Scientist: Let's open on the starting design and how it sits. What is the target, and what does the binder hold?

Colleague: The target is a DUF5655 domain-containing protein from Sphaerochaeta, and the binder is an antibody Fv. H: marks the heavy chain and L: the light chain, each numbered straight along its own sequence; residues without a prefix are the target's. Every structure and every outcome here is computed, not measured: a model scores predicted interfaces.

Target sequence: MEADDFFSGYPQAKNLFEEIMYKISYLGAIRLEISKSQISLIGQSTFAYFWIPSRYLKGKSVAPLVLSIPLSYHDETVPWKEVTKIQEHWFMHHLEIWEKTSFTNSVLSVLATAFTGGKPIEK

Starting binder, heavy then light chain: VH: QVQLVQSGAEVKKPGSSVKVSCKASGGTFSSYNYIWVRQAPGQGLEWMGRIGPKYGKANYAQKFQGRVTITADKSTTTAYMELSSLRSEDTAVYYCARLGSAEQIAALADWGQGTLVTVSS VL: DIQMTQSPSTLSASVGDRVTITCRASQSINIFLAWYQQKPGKAPKLLIYKASTLQSGVPSRFSGSGSGTEFTLTISSLQPDDFATYYCQQMLYEELTFGQGTKLEIK

This is the structural model for those sequences.
Amino acid sequence: MEADDFFSGYPQAKNLFEEIMYKISYLGAIRLEISKSQISLIGQSTFAYFWIPSRYLKGKSVAPLVLSIPLSYHDETVPWKEVTKIQEHWFMHHLEIWEKTSFTNSVLSVLATAFTGGKPIEK
Amino acid sequence: QVQLVQSGAEVKKPGSSVKVSCKASGGTFSSYNYIWVRQAPGQGLEWMGRIGPKYGKANYAQKFQGRVTITADKSTTTAYMELSSLRSEDTAVYYCARLGSAEQIAALADWGQGTLVTVSS
Amino acid sequence: DIQMTQSPSTLSASVGDRVTITCRASQSINIFLAWYQQKPGKAPKLLIYKASTLQSGVPSRFSGSGSGTEFTLTISSLQPDDFATYYCQQMLYEELTFGQGTKLEIK
Repeated sequence: MEADDFFSGYPQAKNLFEEIMYKISYLGAIRLEISKSQISLIGQSTFAYFWIPSRYLKGKSVAPLVLSIPLSYHDETVPWKEVTKIQEHWFMHHLEIWEKTSFTNSVLSVLATAFTGGKPIEK
Repeated sequence: QVQLVQSGAEVKKPGSSVKVSCKASGGTFSSYNYIWVRQAPGQGLEWMGRIGPKYGKANYAQKFQGRVTITADKSTTTAYMELSSLRSEDTAVYYCARLGSAEQIAALADWGQGTLVTVSS
Repeated sequence: DIQMTQSPSTLSASVGDRVTITCRASQSINIFLAWYQQKPGKAPKLLIYKASTLQSGVPSRFSGSGSGTEFTLTISSLQPDDFATYYCQQMLYEELTFGQGTKLEIK
């Protein structure tokens, strides 16, 4: 499946996705794995996911796009919509992307951490 | 192996524009970002901007915002940097560089040979 | 934007010396720091990426260390080919910044 197929009927989500992908493209070449339900971002391993909440959820306040980041710790630098424990030492962090400004420098820093393996930098 | 070959040296008058080309060979052009950096005589390296050809997007250093335009042509695998309203302070060697692989993380492993642009009356 | 400050600006040393060049970031840049060597009339050459990983083909006398805001480039035994200008570079976010450079001269 191609990205155009995934975003078919969701042009706002596509716009946000392309803007964010450009903003993180400095990390190097990122491989995409695209399914019906999500886009997985792959460096050495999968470090983030994008999905379209209105495809699966009913509600007035559904964001155009969600970014989900697995980390080995609870991040508190970003106002996540939700943080879910997925394994003993792994936490999935969900950020609603309403507009381009939802993607802050704090979010970029967390993505860079996830890209390096999801561990916080020690002092 | 990737090679970045830049257009030749140019002599320009103040108030004019210059457009430098950077031809990439030996790889997948659209998968990488391309960086423009300049170096005035005896001075350090100065970032001008970045382009991601895959999404057709660029961003620029604040100093050059409004005077620089960075573009890419996928069909010729060539990146371009255009600097307008040239002044004598714009005399420099202009480099293009490619951001490395995901393994290298935000490092510039591949550089063009540089293009000297001289701005004089 | 993130400021990168190198020290010293100029360093005089002799062949065989151990030299250390420091780069300081105005805020944490994680490990997203690279070091470059530049000789007159030539493009910069990547030496080290991810703060401490040696680029292929670079002699093992070069090493890097640090994370966060403080980084060092070390040459364990200076060779004649090492007299050059050295730059650190960061790109944590959307903007790329170089240090002002360190010129390594023969004493």

Colleague: In the predicted complex, the heavy chain covers the helix around E18, E19 and Y22 and reaches the loop after it, S25 to A29. The light chain leans on a second helix, from N105 to T116, and touches I121 near the tail. Y26 sits between the chains and meets both.

Scientist: The first round is L:F32M, in CDR-L1. Would you keep it or drop it?

Colleague: Either way; predicted binding hardly shifts, so the current lead stays as it is. L:F32 lies against A112 and T116. L:M32 makes only light contact with Y26, L27 and T116. Methionine is also large and greasy, which may be why it passes.

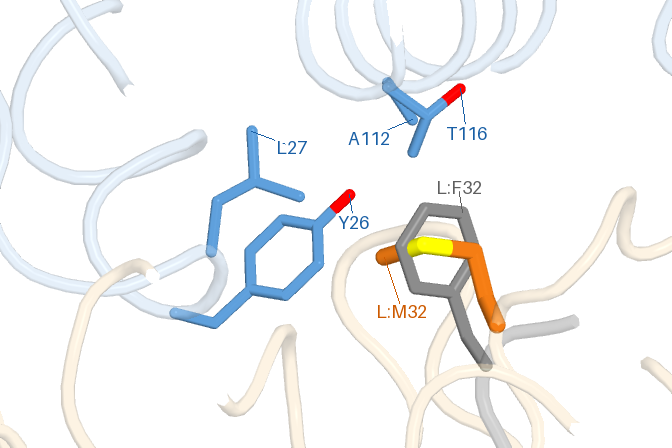
Close-up of L:F32M, with the old side chain in gray, the new one in orange and the target's Y26, L27, A112 and T116 in blue. Dashes in these pictures mark polar contacts in a single prediction; the text goes by what most predictions agree on, which may be fewer bonds.

Scientist: Same position, L:F32G. Does that favour or disfavour binding?

Colleague: It disfavours it, by prediction, and the current lead stands. Glycine has no side chain to offer, and the contact with A112 and T116 disappears. H:Y55 also loses its contact with Y22. Since methionine holds level here, the likely problem is lost bulk rather than the lost aromatic ring.

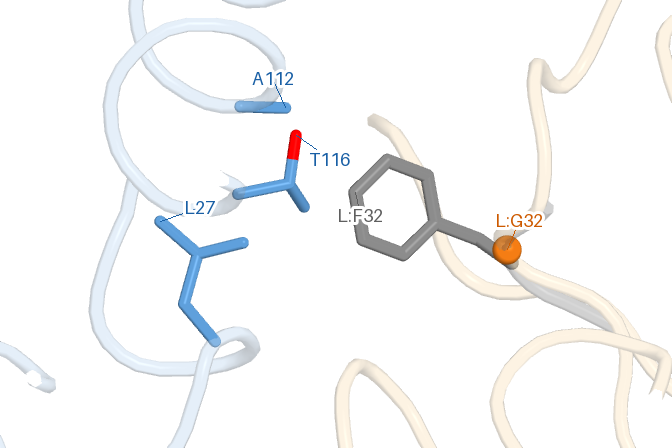
Close-up of L:F32G, with the target's L27, A112 and T116.

Scientist: I'm worried L:M91R, in CDR-L3, might wreck binding. Should I be?

Colleague: Somewhat: binding is predicted to worsen, and the swap is not carried forward. The contacts don't explain it. L:M91 rests on Y26, and so does L:R91. Elsewhere there are even gains, with H:A58 hydrogen bonding to Y22 through its backbone and H:E103 touching Q44.

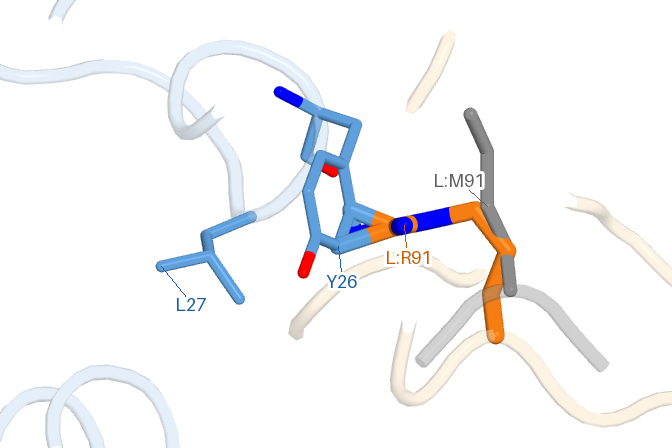
Close-up of L:M91R, with the target's Y26 and L27.

Scientist: Is H:R50Y, in CDR-H2, a neutral change as far as binding goes?

Colleague: No, it's predicted to be heavily detrimental, so H:R50 stays. That arginine's side chain bonds to the backbone of Y22 and to S25 and lies against Y22 and Y26, while its own backbone also bonds to Y22. With tyrosine, the model finds no placement it trusts, so there are no new contacts to compare. Tyrosine is polar but uncharged, and the missing positive charge may matter.

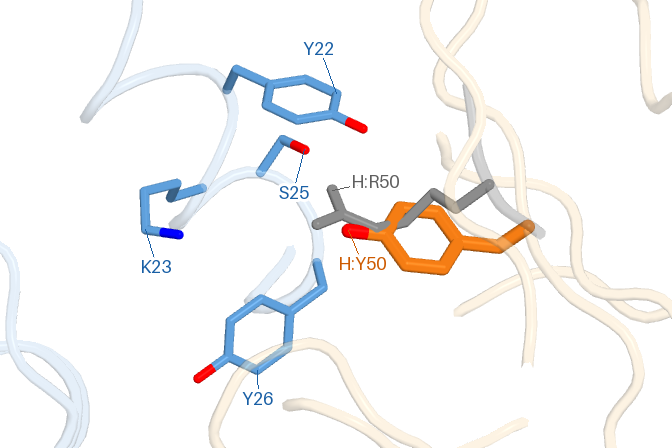
Close-up of H:R50Y, with the target's Y22, K23, S25 and Y26.

Scientist: Back to CDR-L3 with L:M91S. Gain, loss or neutral?

Colleague: A predicted loss, and the current lead is unchanged. L:S91 only grazes Y26, where methionine covers it, and H:Y55 lets go of E18. Serine is small and polar, so it probably buries less of the tyrosine. Arginine keeps that contact and still does worse, so contact alone isn't the whole story.

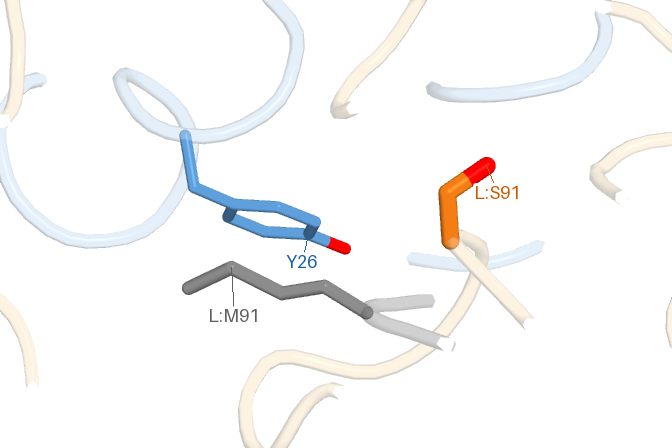
Close-up of L:M91S, with the target's Y26.

Scientist: H:R50I puts a greasy side chain in CDR-H2. Keep or drop?

Colleague: Drop it; predicted binding suffers badly. Again the model can't settle on a confident pose. Isoleucine has neither the charge nor the hydrogen bonding that arginine uses at Y22 and S25, which is a plausible reason.

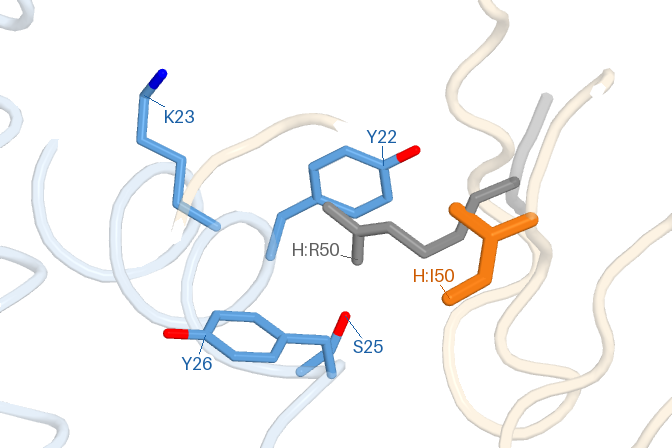
Close-up of H:R50I, with the target's Y22, K23, S25 and Y26.

Scientist: And L:N30S, in CDR-L1: for or against binding?

Colleague: Neither, by prediction, and the current lead keeps its asparagine. L:N30 sits against I121, and L:S30 touches it more lightly. Both are small, polar and uncharged, so little seems to ride on the difference.

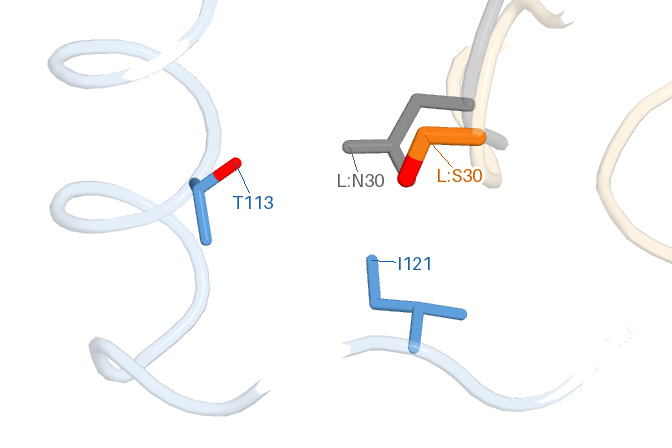
Close-up of L:N30S, with the target's T113 and I121.

Scientist: Should I worry about H:N33M, in CDR-H1?

Colleague: Yes, binding is predicted to fall far below the current lead, which stays. H:N33 bonds to S25 and rests against it. With methionine, no reliable pose emerges. Its side chain can't stand in for asparagine's hydrogen bonding, which may be part of the trouble.

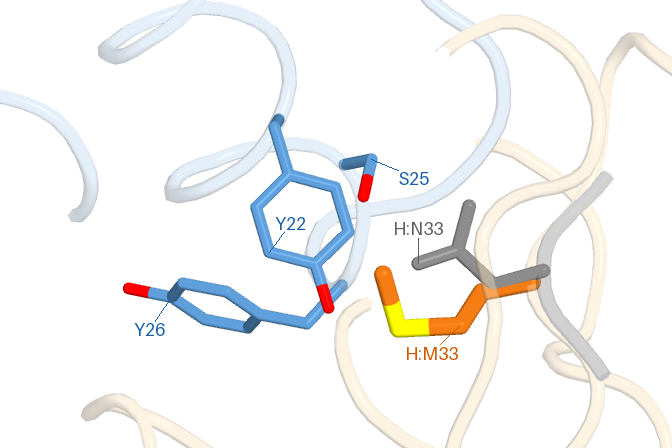
Close-up of H:N33M, with the target's Y22, S25 and Y26.

Scientist: Is H:K57S, in CDR-H2, neutral?

Colleague: No, it's predicted to be detrimental, so the lysine remains. H:K57 forms a salt bridge with E19 and also touches E18 and Y22. H:S57 keeps Y22, adding a backbone hydrogen bond to it, but loses both glutamates. An uncharged side chain can't answer that acidic patch, which probably explains the drop.

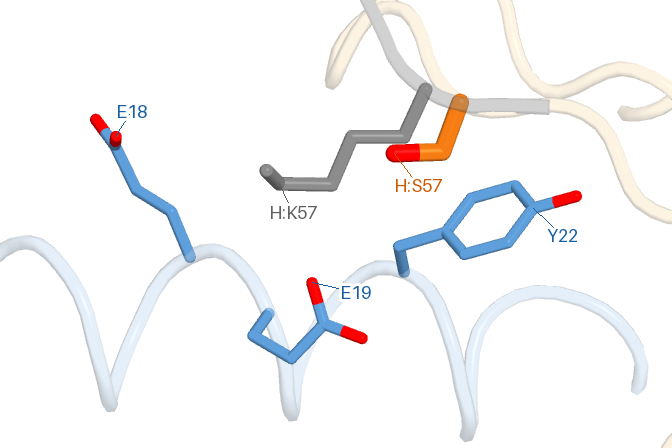
Close-up of H:K57S, with the target's E18, E19 and Y22.

Scientist: How would you label H:A106L, in CDR-H3?

Colleague: Neutral, as predicted, so alanine stays in the current lead. Leucine keeps Y26 and adds L27, and L:L92 picks up S109. Against that, H:N33 and H:R50 each lose a contact with S25, and H:A102 loses F115. The extra greasy surface may simply be offset by those losses.

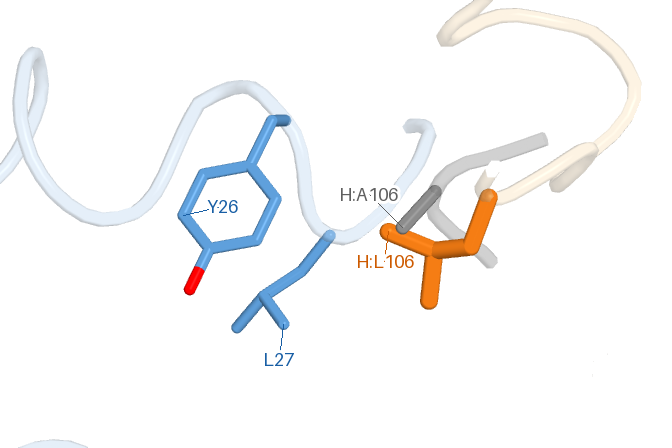
Close-up of H:A106L, with the target's Y26 and L27.

Scientist: H:R50F tries an aromatic without tyrosine's hydroxyl. Keep it or drop it?

Colleague: Drop it; the predicted loss is large, and once more there is no confident pose. Phenylalanine is bulky enough to lie against Y22 and Y26, yet it lacks arginine's charge and hydrogen bonding. Bulk alone doesn't seem to be enough here.

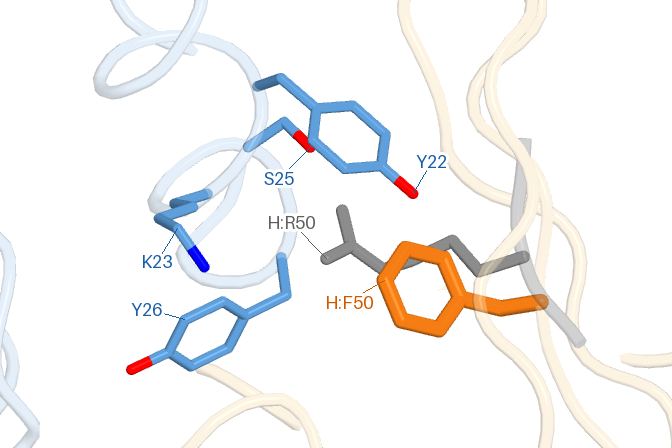
Close-up of H:R50F, with the target's Y22, K23, S25 and Y26.

Scientist: What about H:A106G, the opposite direction from leucine?

Colleague: It neither favours nor disfavours predicted binding, and the current lead keeps its alanine. H:G106 only brushes Y26, while H:I105 gains L27. H:K57 also comes near K100, which carries the same charge. Size at 106 appears to matter little.

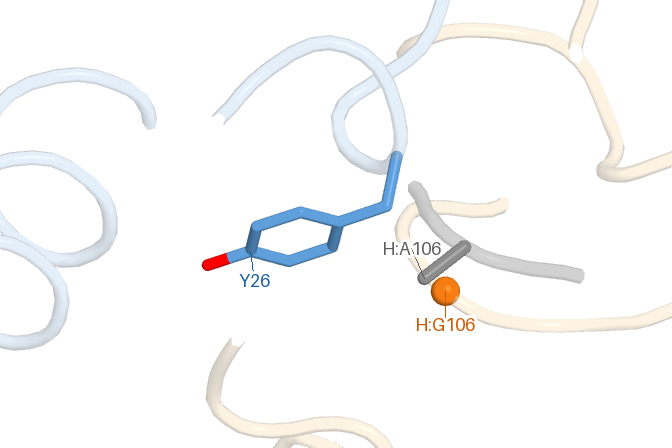
Close-up of H:A106G, with the target's Y26.

Scientist: H:G52R adds a large charged side chain to CDR-H2. Does that put binding at risk?

Colleague: It does: binding is predicted to worsen, and glycine stays. H:G52 just grazes Y22. H:R52 lies against S25 instead, while H:N33 loses its packing there and H:R50 loses both its bond to S25 and its packing on Y22. The newcomer's size probably disturbs its neighbours.

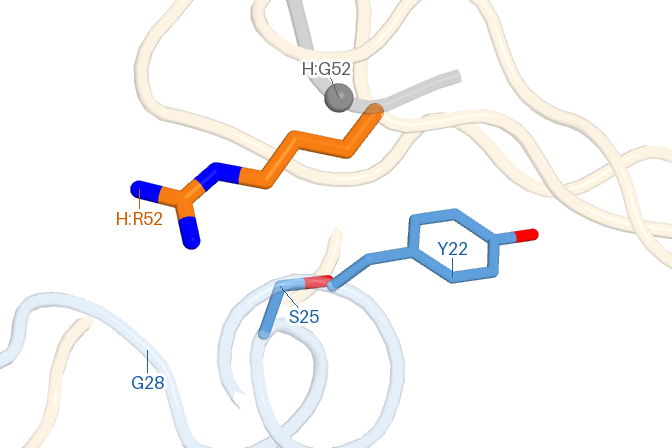
Close-up of H:G52R, with the target's Y22, S25 and G28.

Scientist: Is H:S101G, in CDR-H3, a neutral change?

Colleague: No, it's beneficial by prediction, and it becomes the current lead. The contacts don't explain why. H:S101 grazes L27, G28 and A29, and H:G101 only the last two. H:I105 gains L27, but H:N33 loses its packing on S25, H:A102 loses F115 and L:Y93 loses S109.

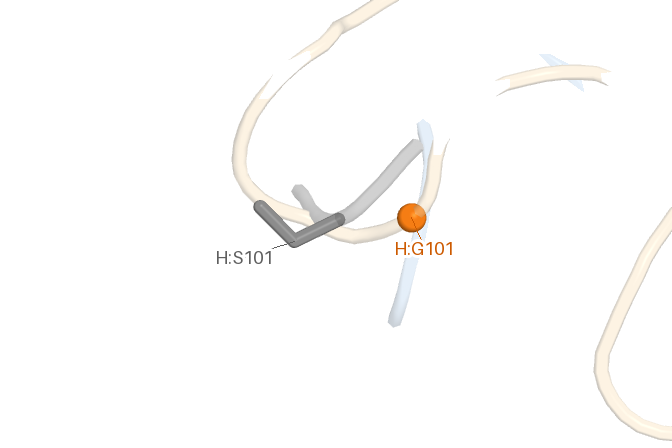
Close-up of H:S101G, with no target residue close enough to be drawn.

Scientist: On that new background, how do you label H:R50S?

Colleague: A loss, and a large one in the predictions, so H:R50 stays. The arginine still bonds to Y22 and S25 here. With serine, the model again commits to no pose. Serine is polar but short and uncharged. Tyrosine, isoleucine, phenylalanine and serine all lack arginine's positive charge, and all fail heavily.

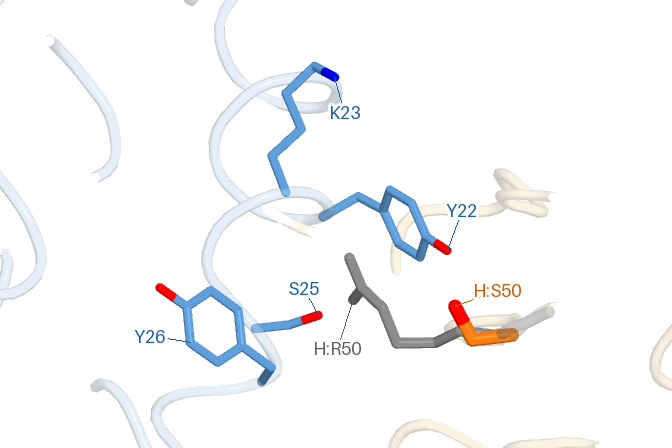
Close-up of H:R50S, with the variant laid onto the earlier design's pose and the target's Y22, K23, S25 and Y26.

Scientist: H:S31N, in CDR-H1. Keep or drop?

Colleague: Either way; predicted binding stays about level, and the current lead keeps serine. Neither residue makes a steady contact with the target, which fits the flat result. H:N33 does regain its packing on S25, without visible benefit.

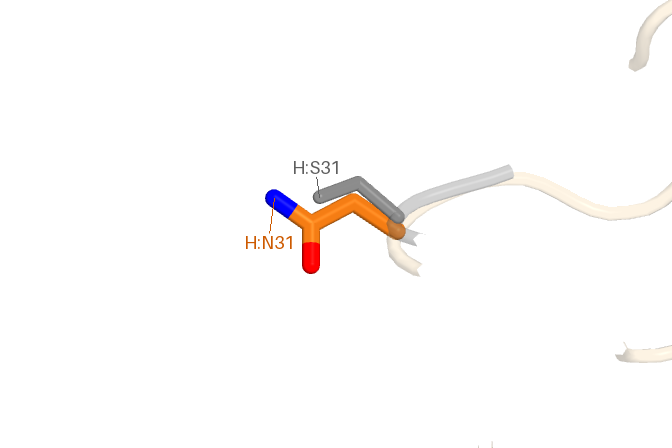
Close-up of H:S31N, with no target residue close enough to be drawn.

Scientist: Does H:I105P, in CDR-H3, favour binding?

Colleague: It does, by prediction, and it is carried forward on top of H:S101G. H:I105 touches L27 and F115; H:P105 rests on G28 instead. H:K57 gains a hydrogen bond to N15 and no longer crowds K100, L:M91 gains a backbone bond to Y26, and L:I31 reaches T116. H:N33 and H:R50 lose their bonds to S25. The new bonds may outweigh the lost ones, though that is only an inference.

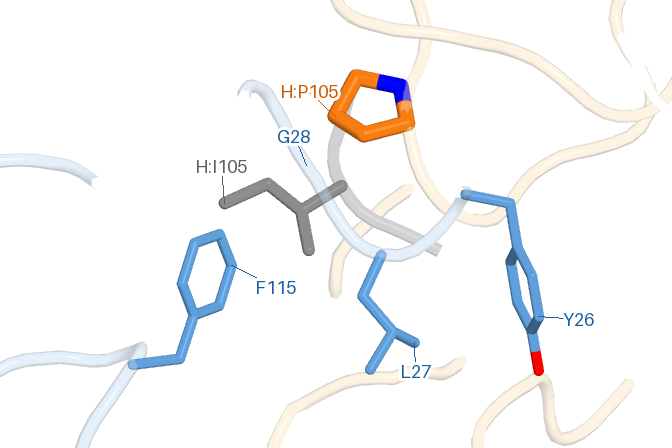
Close-up of H:I105P, with the target's Y26, L27, G28 and F115.

Scientist: So which design is the overall best?

Colleague: The one carrying H:S101G/I105P, predicted to bind far better than the start, with a confident modelled interface. Whether it really binds is unknown.

Best design, heavy then light chain: VH: QVQLVQSGAEVKKPGSSVKVSCKASGGTFSSYNYIWVRQAPGQGLEWMGRIGPKYGKANYAQKFQGRVTITADKSTTTAYMELSSLRSEDTAVYYCARLGGAEQPAALADWGQGTLVTVSS VL: DIQMTQSPSTLSASVGDRVTITCRASQSINIFLAWYQQKPGKAPKLLIYKASTLQSGVPSRFSGSGSGTEFTLTISSLQPDDFATYYCQQMLYEELTFGQGTKLEIK

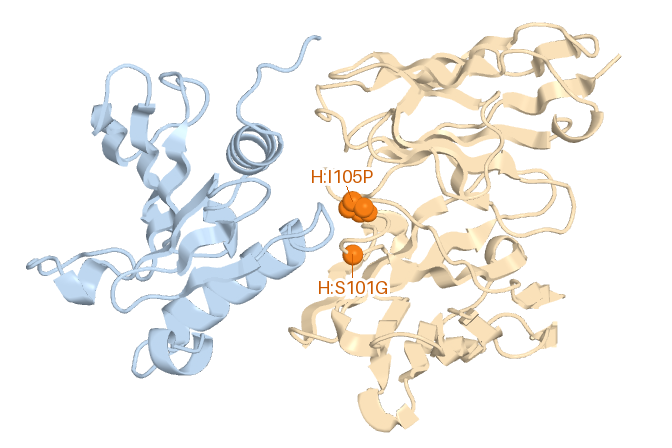
The whole final complex, with the target in pale blue, the binder in pale orange and the side chains that differ from the start as orange spheres.

Scientist: What does this target want from a binder?

Colleague: The predictions favor arginine at H:50, against Y22 and Y26; all four replacements fail badly. They favor a positive charge at H:57, facing E18 and E19, though serine is the only alternative tried. At L:32 they favor a bulky, greasy side chain, since methionine holds and glycine doesn't. At L:91 methionine beats both arginine and serine beside Y26.

Scientist: And what should I avoid, or treat with doubt?

Colleague: Avoid methionine at H:33 and arginine at H:52. The reason at H:33 is uncertain, because the best design does without that residue's bond to S25. Glycine at H:101 and proline at H:105 are each favored, but the proline is only tried with the glycine in place. H:106, H:31 and L:30 tolerate the swaps tried. H:Y55, H:N59, L:L92 and L:Y93 also line the modelled interface, but no swap tests them.